Our target was a CheW-like domain-containing protein.

Target sequence: MAGRLYLQFRLGADRYALDVHDVIEVLPLPALKRLPEAPAWVAGLYAHRGELLPVLDLSQLAFGHSAPRRTSTRLVLVRYRVDAQAIEQHLGLILEQATHTLRRDPAAFRDYELDNGAARYLGPVLEDEQGLLQRVAVDQLLTDEARERLLRDAGSAA

Starting minibinder, our first reference: MNFSLLGERLNIDPEKPLEIYKFLKKEHPEYIKKNGIKIEEDYSKEEREDYVIELLFPAVLAPREDQEKQKKILRDFFKKHPEFSEKNQ

Backbone model:
Amino acid sequence: MAGRLYLQFRLGADRYALDVHDVIEVLPLPALKRLPEAPAWVAGLYAHRGELLPVLDLSQLAFGHSAPRRTSTRLVLVRYRVDAQAIEQHLGLILEQATHTLRRDPAAFRDYELDNGAARYLGPVLEDEQGLLQRVAVDQLLTDEARERLLRDAGSAA
Amino acid sequence: MNFSLLGERLNIDPEKPLEIYKFLKKEHPEYIKKNGIKIEEDYSKEEREDYVIELLFPAVLAPREDQEKQKKILRDFFKKHPEFSEKNQ
């Protein structure tokens, strides 16, 4: 059994896994257009192939501080759908140390039955020889309110 | 399968990860070795695309100073081997 391919990244010292099938493109971290009065975890807008994409800082979203600007920090463009019937939309994510893929069995991730509260995008956890690895669910990154604010204008421009 | 390689799109045949791996390993062993790439011969249809991604992502994920070198290896390889490009269907 070969398992499924994930993009590994970190938020601080903690390891996370993103399904590579959600990934459109991985880019060096560019300058972004800041949005006045946006939530702190919205890093700005990125212009990509004629489309303006909102960009999220996951370190800010999860832990309240901005991702460090290192050469290993990447802008990762992902496919976002609120559900299977929704139109695919695009987001950028700022991910630290997004420099490796790994192959893991999706069934080996376990739910610890912890109440993650508002962090619904944090999924089950797998332990490997490097420690704990936690999945991130792209489709859970935005609340309905945030989705309507961030993606309405970007989607209408398409 | 379309894969974005630093702003360039490659239309790569997802049915041939093992053949691509063997040719790439023979012609560019430094790319395979540096990036620790190994493809198991026993894979399902769903796994084929994942293995193609695994062959390509190291060039995108490489440190900035290495990205153009890694990209050039892949671009030259697929230019030399059009049989590994997916035909439009």
């Amino acid at each position: 059994m070969a398992g499924r391919l994930y993009l590994q990244f970190r938020l601080g010292a903690d390891r996370y896994a993103l399904d590579v099938h959600d990934v459109i493109e991985v880019l060096p971290l560019p300058a972004l257009k800041r949005l006045p009065e946006a939530p702190a975890w919205v890093a700005g807008l990125y212009a990509h192939r004629g489309e303006l994409l909102p960009v999220l800082d996951l370190s800010q979203l999860a832990f309240g501080h901005s991702a460090p600007r290192r050469t290993s920090t990447r802008l990762v463009l992902v496919r976002y759908r609120v559900d299977a019937q929704a139109i695919e939309q695009h987001l950028g994510l700022i991910l630290e140390q997004a420099t490796h893929t790994l192959r893991r069995d999706p069934a080996a991730f376990r739910d610890y039955e912890l109440d993650n509260g508002a962090a619904r995008y944090l999924g089950p956890v797998l332990e490997d020889e490097q420690g704990l690895l936690q999945r991130v669910a792209v489709d859970q990154l935005l609340t309905d309110e945030a989705r309507e604010r961030l993606l309405r204008d970007a989607g209408s421009a398409a | 399968m379309n894969f974005s390689l630093l702003g360039e799109r490659l239309n790569i045949d997802p049915e041939k990860p093992l053949e691509i791996y063997k040719f790439l390993k023979k012609e560019h062993p430094e790319y395979i070795k540096k990036n620790g790439i190994k493809i198991e011969e026993d894979y399902s249809k769903e796994e084929r695309e994942d293995y193609v991604i695994e062959l390509l992502f190291p060039a995108v994920l490489a440190p900035r100073e290495d990205q153009e070198k890694q990209k050039k290896i892949l671009r030259d390889f697929f230019k030399k081997h059009p049989e590994f490009s997916e035909k439009n269907q």

Every structure and outcome here came from prediction rather than measurement.

## Mutant 1: A62L

Against the reference, A62L lost on predicted affinity. Binder A62 sat in a loop, its backbone hydrogen-bonded to target R74. With leucine there, the binder could not be placed reliably on the target. Perhaps the larger side chain disturbed the loop that presented this backbone.

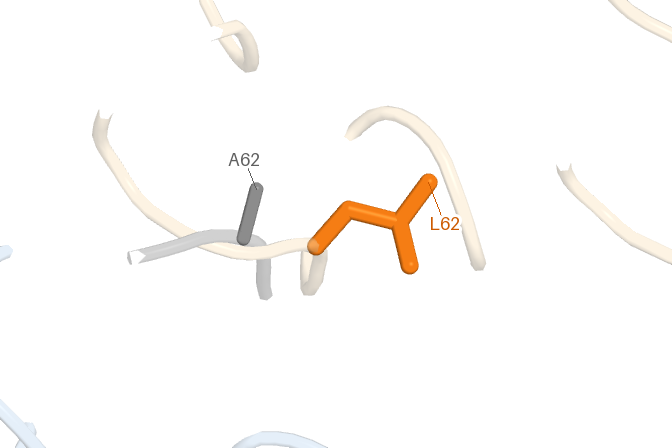
A62L, with the old side chain gray and the new one orange; target residues, blue in other close-ups, were too distant to draw. Each close-up shows one of several predicted models, with close polar atoms joined by dashes; some don't hold up in repeat predictions, and the text doesn't count them.

## Mutant 2: L61K

L61K was predicted to bind less avidly than the reference. L61, in the binder's third helix, nestled against target L7, V26, T99 and H100, and its backbone hydrogen-bonded to target R74. The mutant had no convincing binding mode, plausibly because lysine brought a charge into a site suited to nonpolar packing.

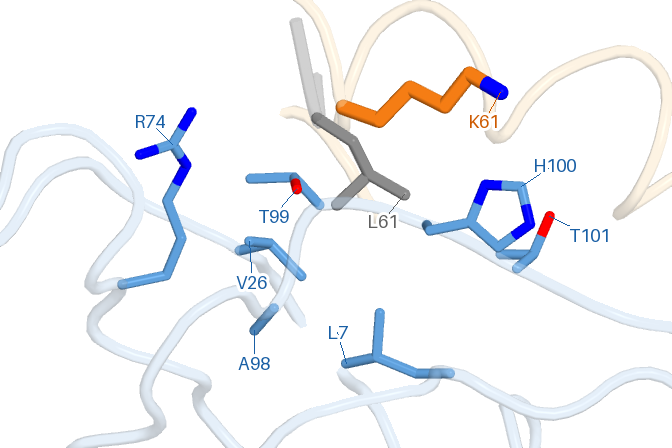
L61K among target L7, V26, R74, T99 and H100.

## Mutant 3: D50G

With D50G, the computed association was disfavored relative to the reference. Binder D50, also in helix 3, had rested against target L5, hydrogen-bonded to its backbone and to target H21, and formed a salt bridge with target R103. The mutant's placement was uncertain. Glycine offered no side chain for those interactions and may also have loosened the helix.

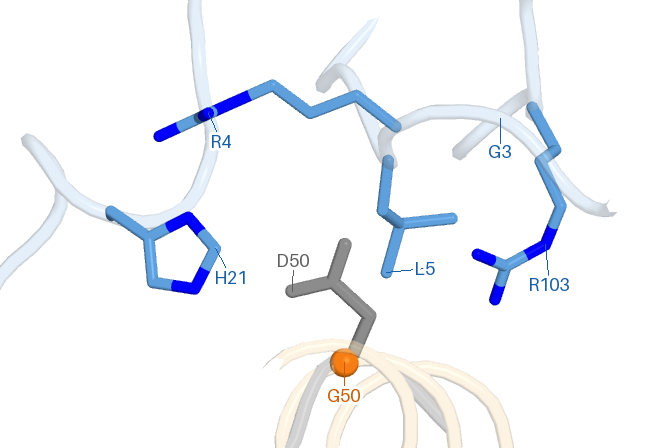
D50G overlaid on the reference pose, with target L5, H21 and R103.

## Mutant 4: Q67D

According to the prediction, Q67D made the binder worse at holding the target. Q67, in binder helix 4, had only grazed target P28 and R74, yet the mutant gave no dependable complex. Such faint contacts did not explain the loss.

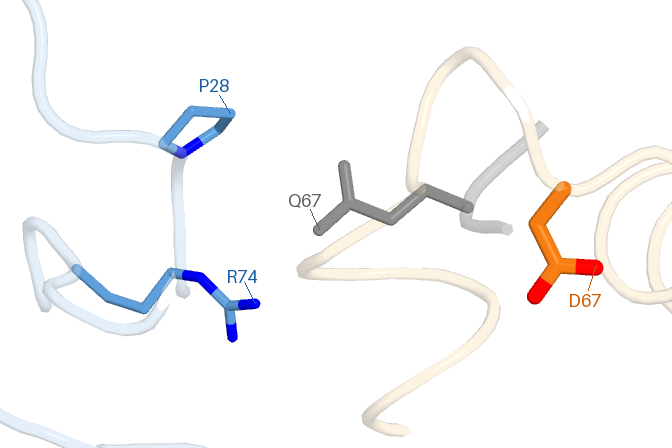
Q67D overlaid on the reference pose, beside target P28 and R74.

## Mutant 5: E54Q

With E54Q, predicted binding held roughly steady, and the reference stayed unchanged. E54, in binder helix 3, had formed a salt bridge with target R103, whereas neutral glutamine merely brushed target L5 and R103. Binder G7 also lost its backbone hydrogen bond to target R49. Neither interaction seemed essential here; a salt bridge can add little when water competes for the charges.

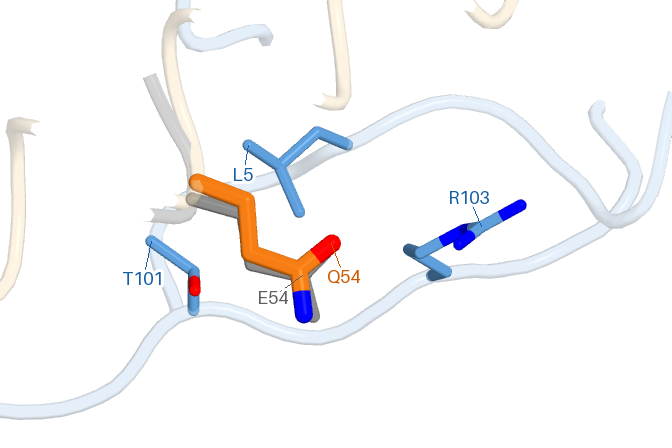
E54Q with target L5, T101 and R103.

## Mutant 6: E49I

E49I lost to the reference on modelled affinity. Binder E49, in helix 3, had made only glancing contact with target H21, and the mutant could not be positioned with confidence. Replacing a water-friendly charge with a branched, nonpolar group may have been costly, but the contacts gave no clear cause.

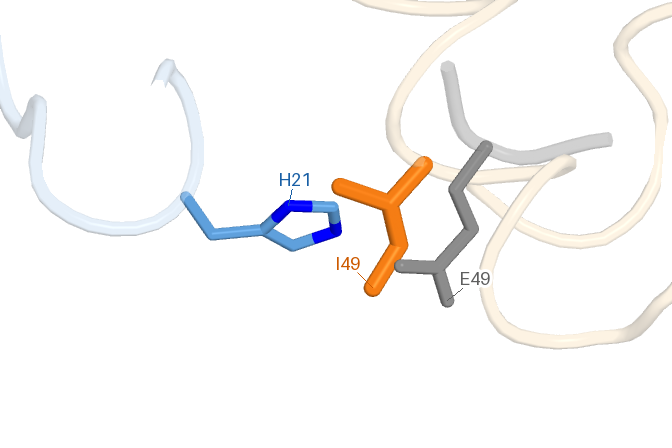
E49I next to target H21.

## Mutant 7: V60A

V60A was expected to bind more avidly than the reference, and it was carried forward. In binder helix 3, valine had leaned on target V26. Alanine made only light contact with target V26 and R74, while binder F57 now reached V26. The smaller side chain may have let the helix settle more comfortably, with a neighbor taking over the packing.

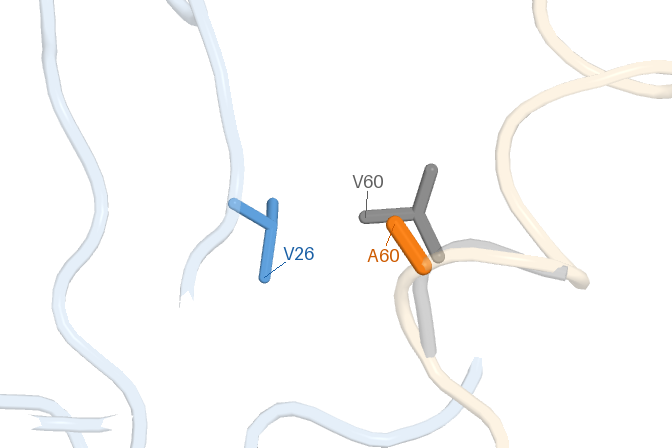
V60A facing target V26.

## Mutant 8: D50L

For the binder carrying D50L, predicted association was strongly disfavored relative to the new reference. There, binder D50 still lay against target L5 and hydrogen-bonded to its backbone and to target H21. Leucine yielded no trustworthy arrangement. Since both glycine and helix-friendly leucine fared worse, the likely common cause was the loss of aspartate's polar interactions.

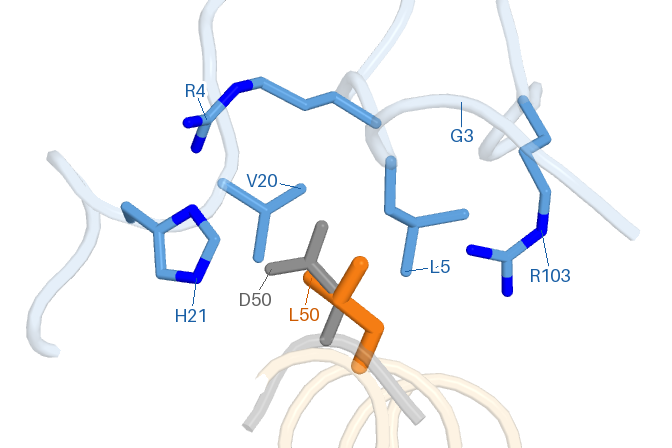
D50L with target L5, V20, H21 and R103.

## Mutant 9: L5I

In the prediction, L5I left the binder worse at holding the target. The binder's own L5, in its first strand, just skimmed target E25, and isoleucine did the same. The contacts left this result unexplained, although branching closer to the backbone might have altered packing within the binder.

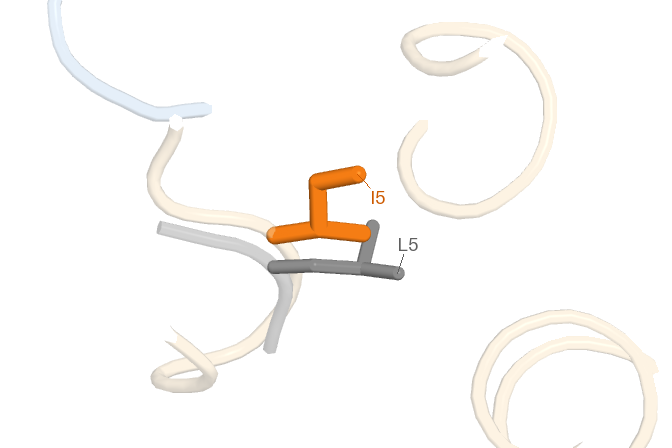
The binder's L5I mutation, with no target residue near enough to draw.

## Mutant 10: G7S

With G7S, computed binding deteriorated versus the reference. This binder loop position kept its backbone hydrogen bond to target E25, but binder F57 lost its contact with target V26. Glycine allows backbone angles that other residues resist, so serine may have strained the loop and subtly shifted the fit.

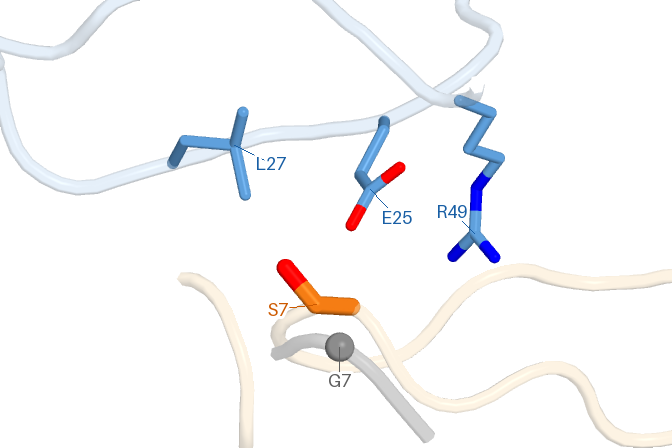
G7S near target E25, L27 and R49.

## Mutant 11: I53K

I53K won on predicted affinity and joined V60A in the reference. Isoleucine, in binder helix 3, had lain against target L5 and V20. Lysine kept the V20 contact and hydrogen-bonded to the backbones of target V20 and V23. Elsewhere, binder L6, D50 and A60 gained packing against target P28, H21 and V26, respectively, while binder D50 and F57 lost theirs against target L5 and V26.

Lysine combines a nonpolar stem with a tip that can donate hydrogen bonds to backbone carbonyls. That combination apparently outweighed any repulsion from nearby target R79.

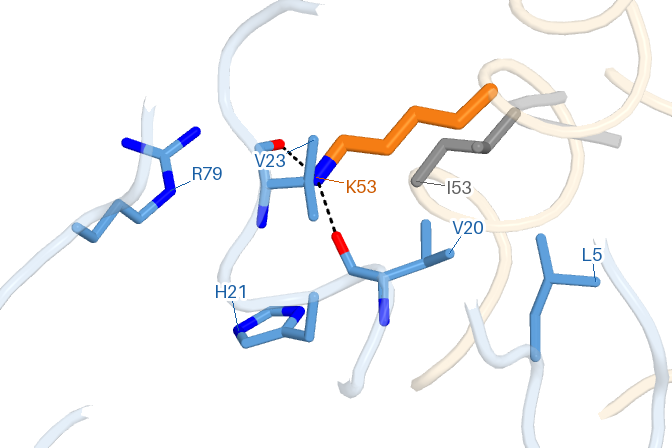
I53K with target L5, V20, V23 and R79.

## Mutant 12: L6F

L6F was predicted to bind far less avidly than the updated reference. In its binder loop, L6 had rested on target P28 and made a backbone hydrogen bond to target E25. Phenylalanine kept no consistent contact, and neighboring G7 lost its own backbone bond to E25. The bulky ring probably displaced this stretch of the loop.

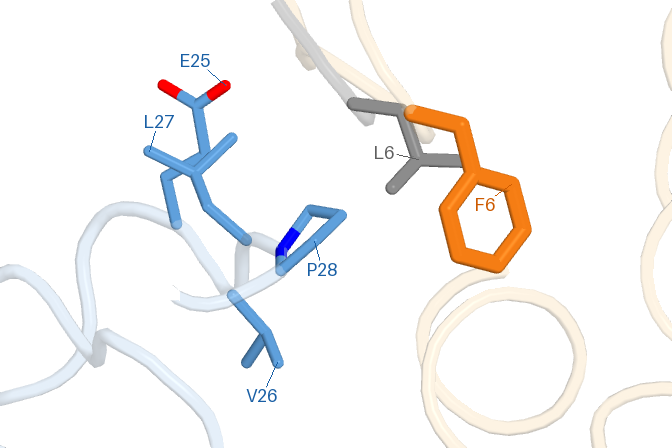
L6F alongside target E25, V26, L27 and P28.

## Mutant 13: D42F

With D42F, modelled association was heavily disfavored relative to the reference. Binder D42 lay in a loop without any lasting target contact, yet the mutant could not be seated reliably. No direct interaction accounted for this; an effect on the binder's own loop shape was one possibility.

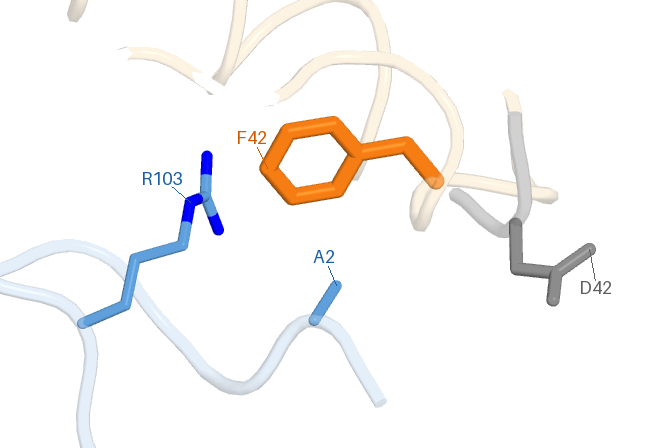
D42F overlaid on the reference pose, with target A2 and R103.

## Mutant 14: S44D

According to the prediction, S44D made the binder better at holding the target, and it entered the reference alongside V60A and I53K. Neither serine nor aspartate at this loop position touched the target consistently, but binder Y51 gained a hydrogen bond to target R103. The benefit looked indirect, perhaps arising from a steadier approach to helix 3 or from longer-range attraction to that arginine.

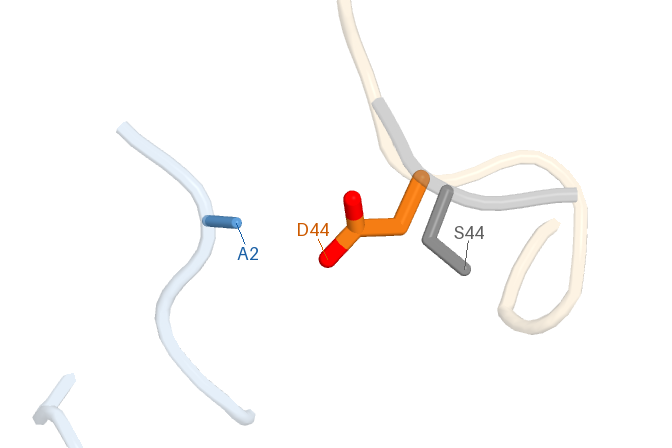
S44D with target A2.

## Mutant 15: L61P

With L61P, predicted binding deteriorated sharply versus the reference. Binder L61 had still been tucked against target L7, V26, T99 and H100, its backbone bonded to target R74, and proline left no credible binding mode. Like lysine earlier, it probably sacrificed leucine's nonpolar fit. Its ring and missing backbone NH may also have distorted the helix, consistent with the larger loss.

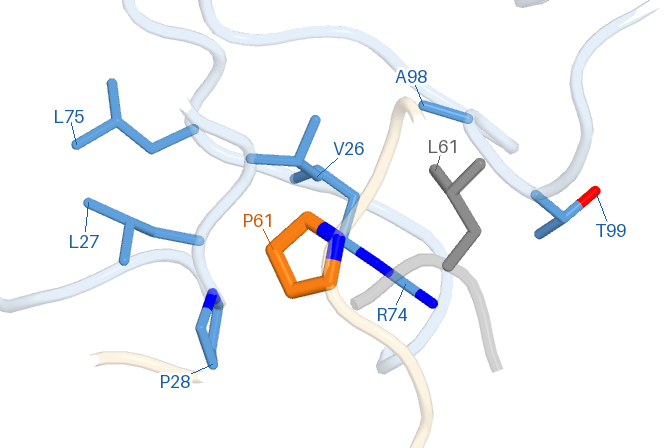
L61P overlaid on the reference pose, near target V26, R74, A98 and T99.

## Mutant 16: R9E

Against the reference, R9E lost by a wide margin on computed affinity. R9, in binder strand 2, had pressed against target R49 despite their shared positive charge, and glutamate scarcely reached it. Binder L6 and G7 lost their backbone hydrogen bonds to target E25, while binder S4 traded packing on E25 for a hydrogen bond. New contacts from binder L61 to target A98 and binder R64 to target T71 did not compensate.

Arginine's long side chain may have helped hold this region in place, and a negative charge may have sat poorly in the neighborhood of target E25.

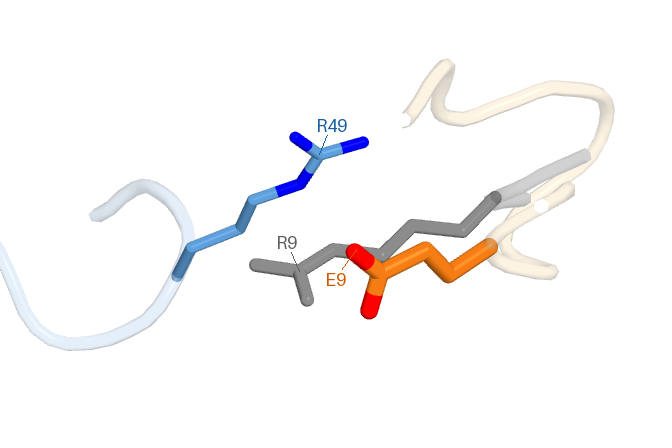
R9E opposite target R49.

## The final design

The best design overall was I53K/V60A/S44D. It was predicted to bind far better than the starting minibinder, and its interface was modelled with confidence.

Final sequence: MNFSLLGERLNIDPEKPLEIYKFLKKEHPEYIKKNGIKIEEDYDKEEREDYVKELLFPAALAPREDQEKQKKILRDFFKKHPEFSEKNQ

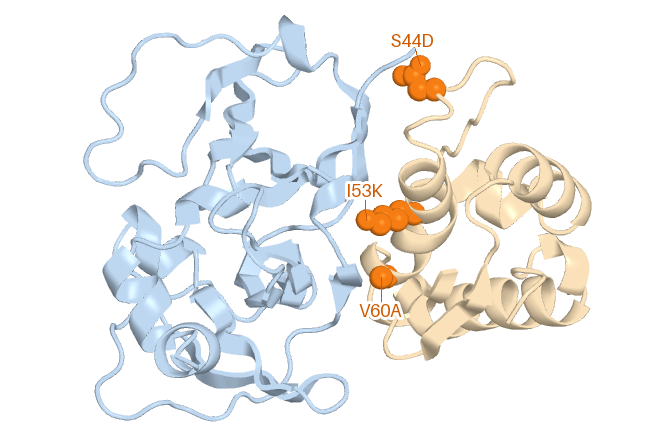
The whole final complex, with the target pale blue, the binder pale orange and the I53K/V60A/S44D side chains as orange spheres.

So what did this target want from a binder? The predictions favored a helix laid across its nonpolar surface, with leucine at binder position 61 against target L7, V26, T99 and H100, and a small alanine at 60 beside target V26. Binder F57 covered target V20 and V23, though it was never varied. Lysine was preferred to isoleucine at binder position 53, where it could reach the target's backbone, but was disfavored at 61, as was proline.

At the polar end of that helix, the predictions favored aspartate over glycine or leucine at binder position 50, beside target H21. Binder E47, Y51 and E54 gathered around target R103, although glutamine had served about as well at 54 in the starting design. In the preceding loop, aspartate was preferred at both 42 and 44, even without steady contact.

The rest of the interface drew heavily on the binder's backbone: L6 and G7 bonded to target E25, and A60, L61 and A62 to target R74. Here the predictions argued against extra bulk at binder positions 6, 7 and 62, and against reversing the charge of binder R9 merely because it faced another arginine. They also favored keeping binder L5, E49 and Q67 over the replacements tried, so lying at the fringe of the interface did not make a residue free to change.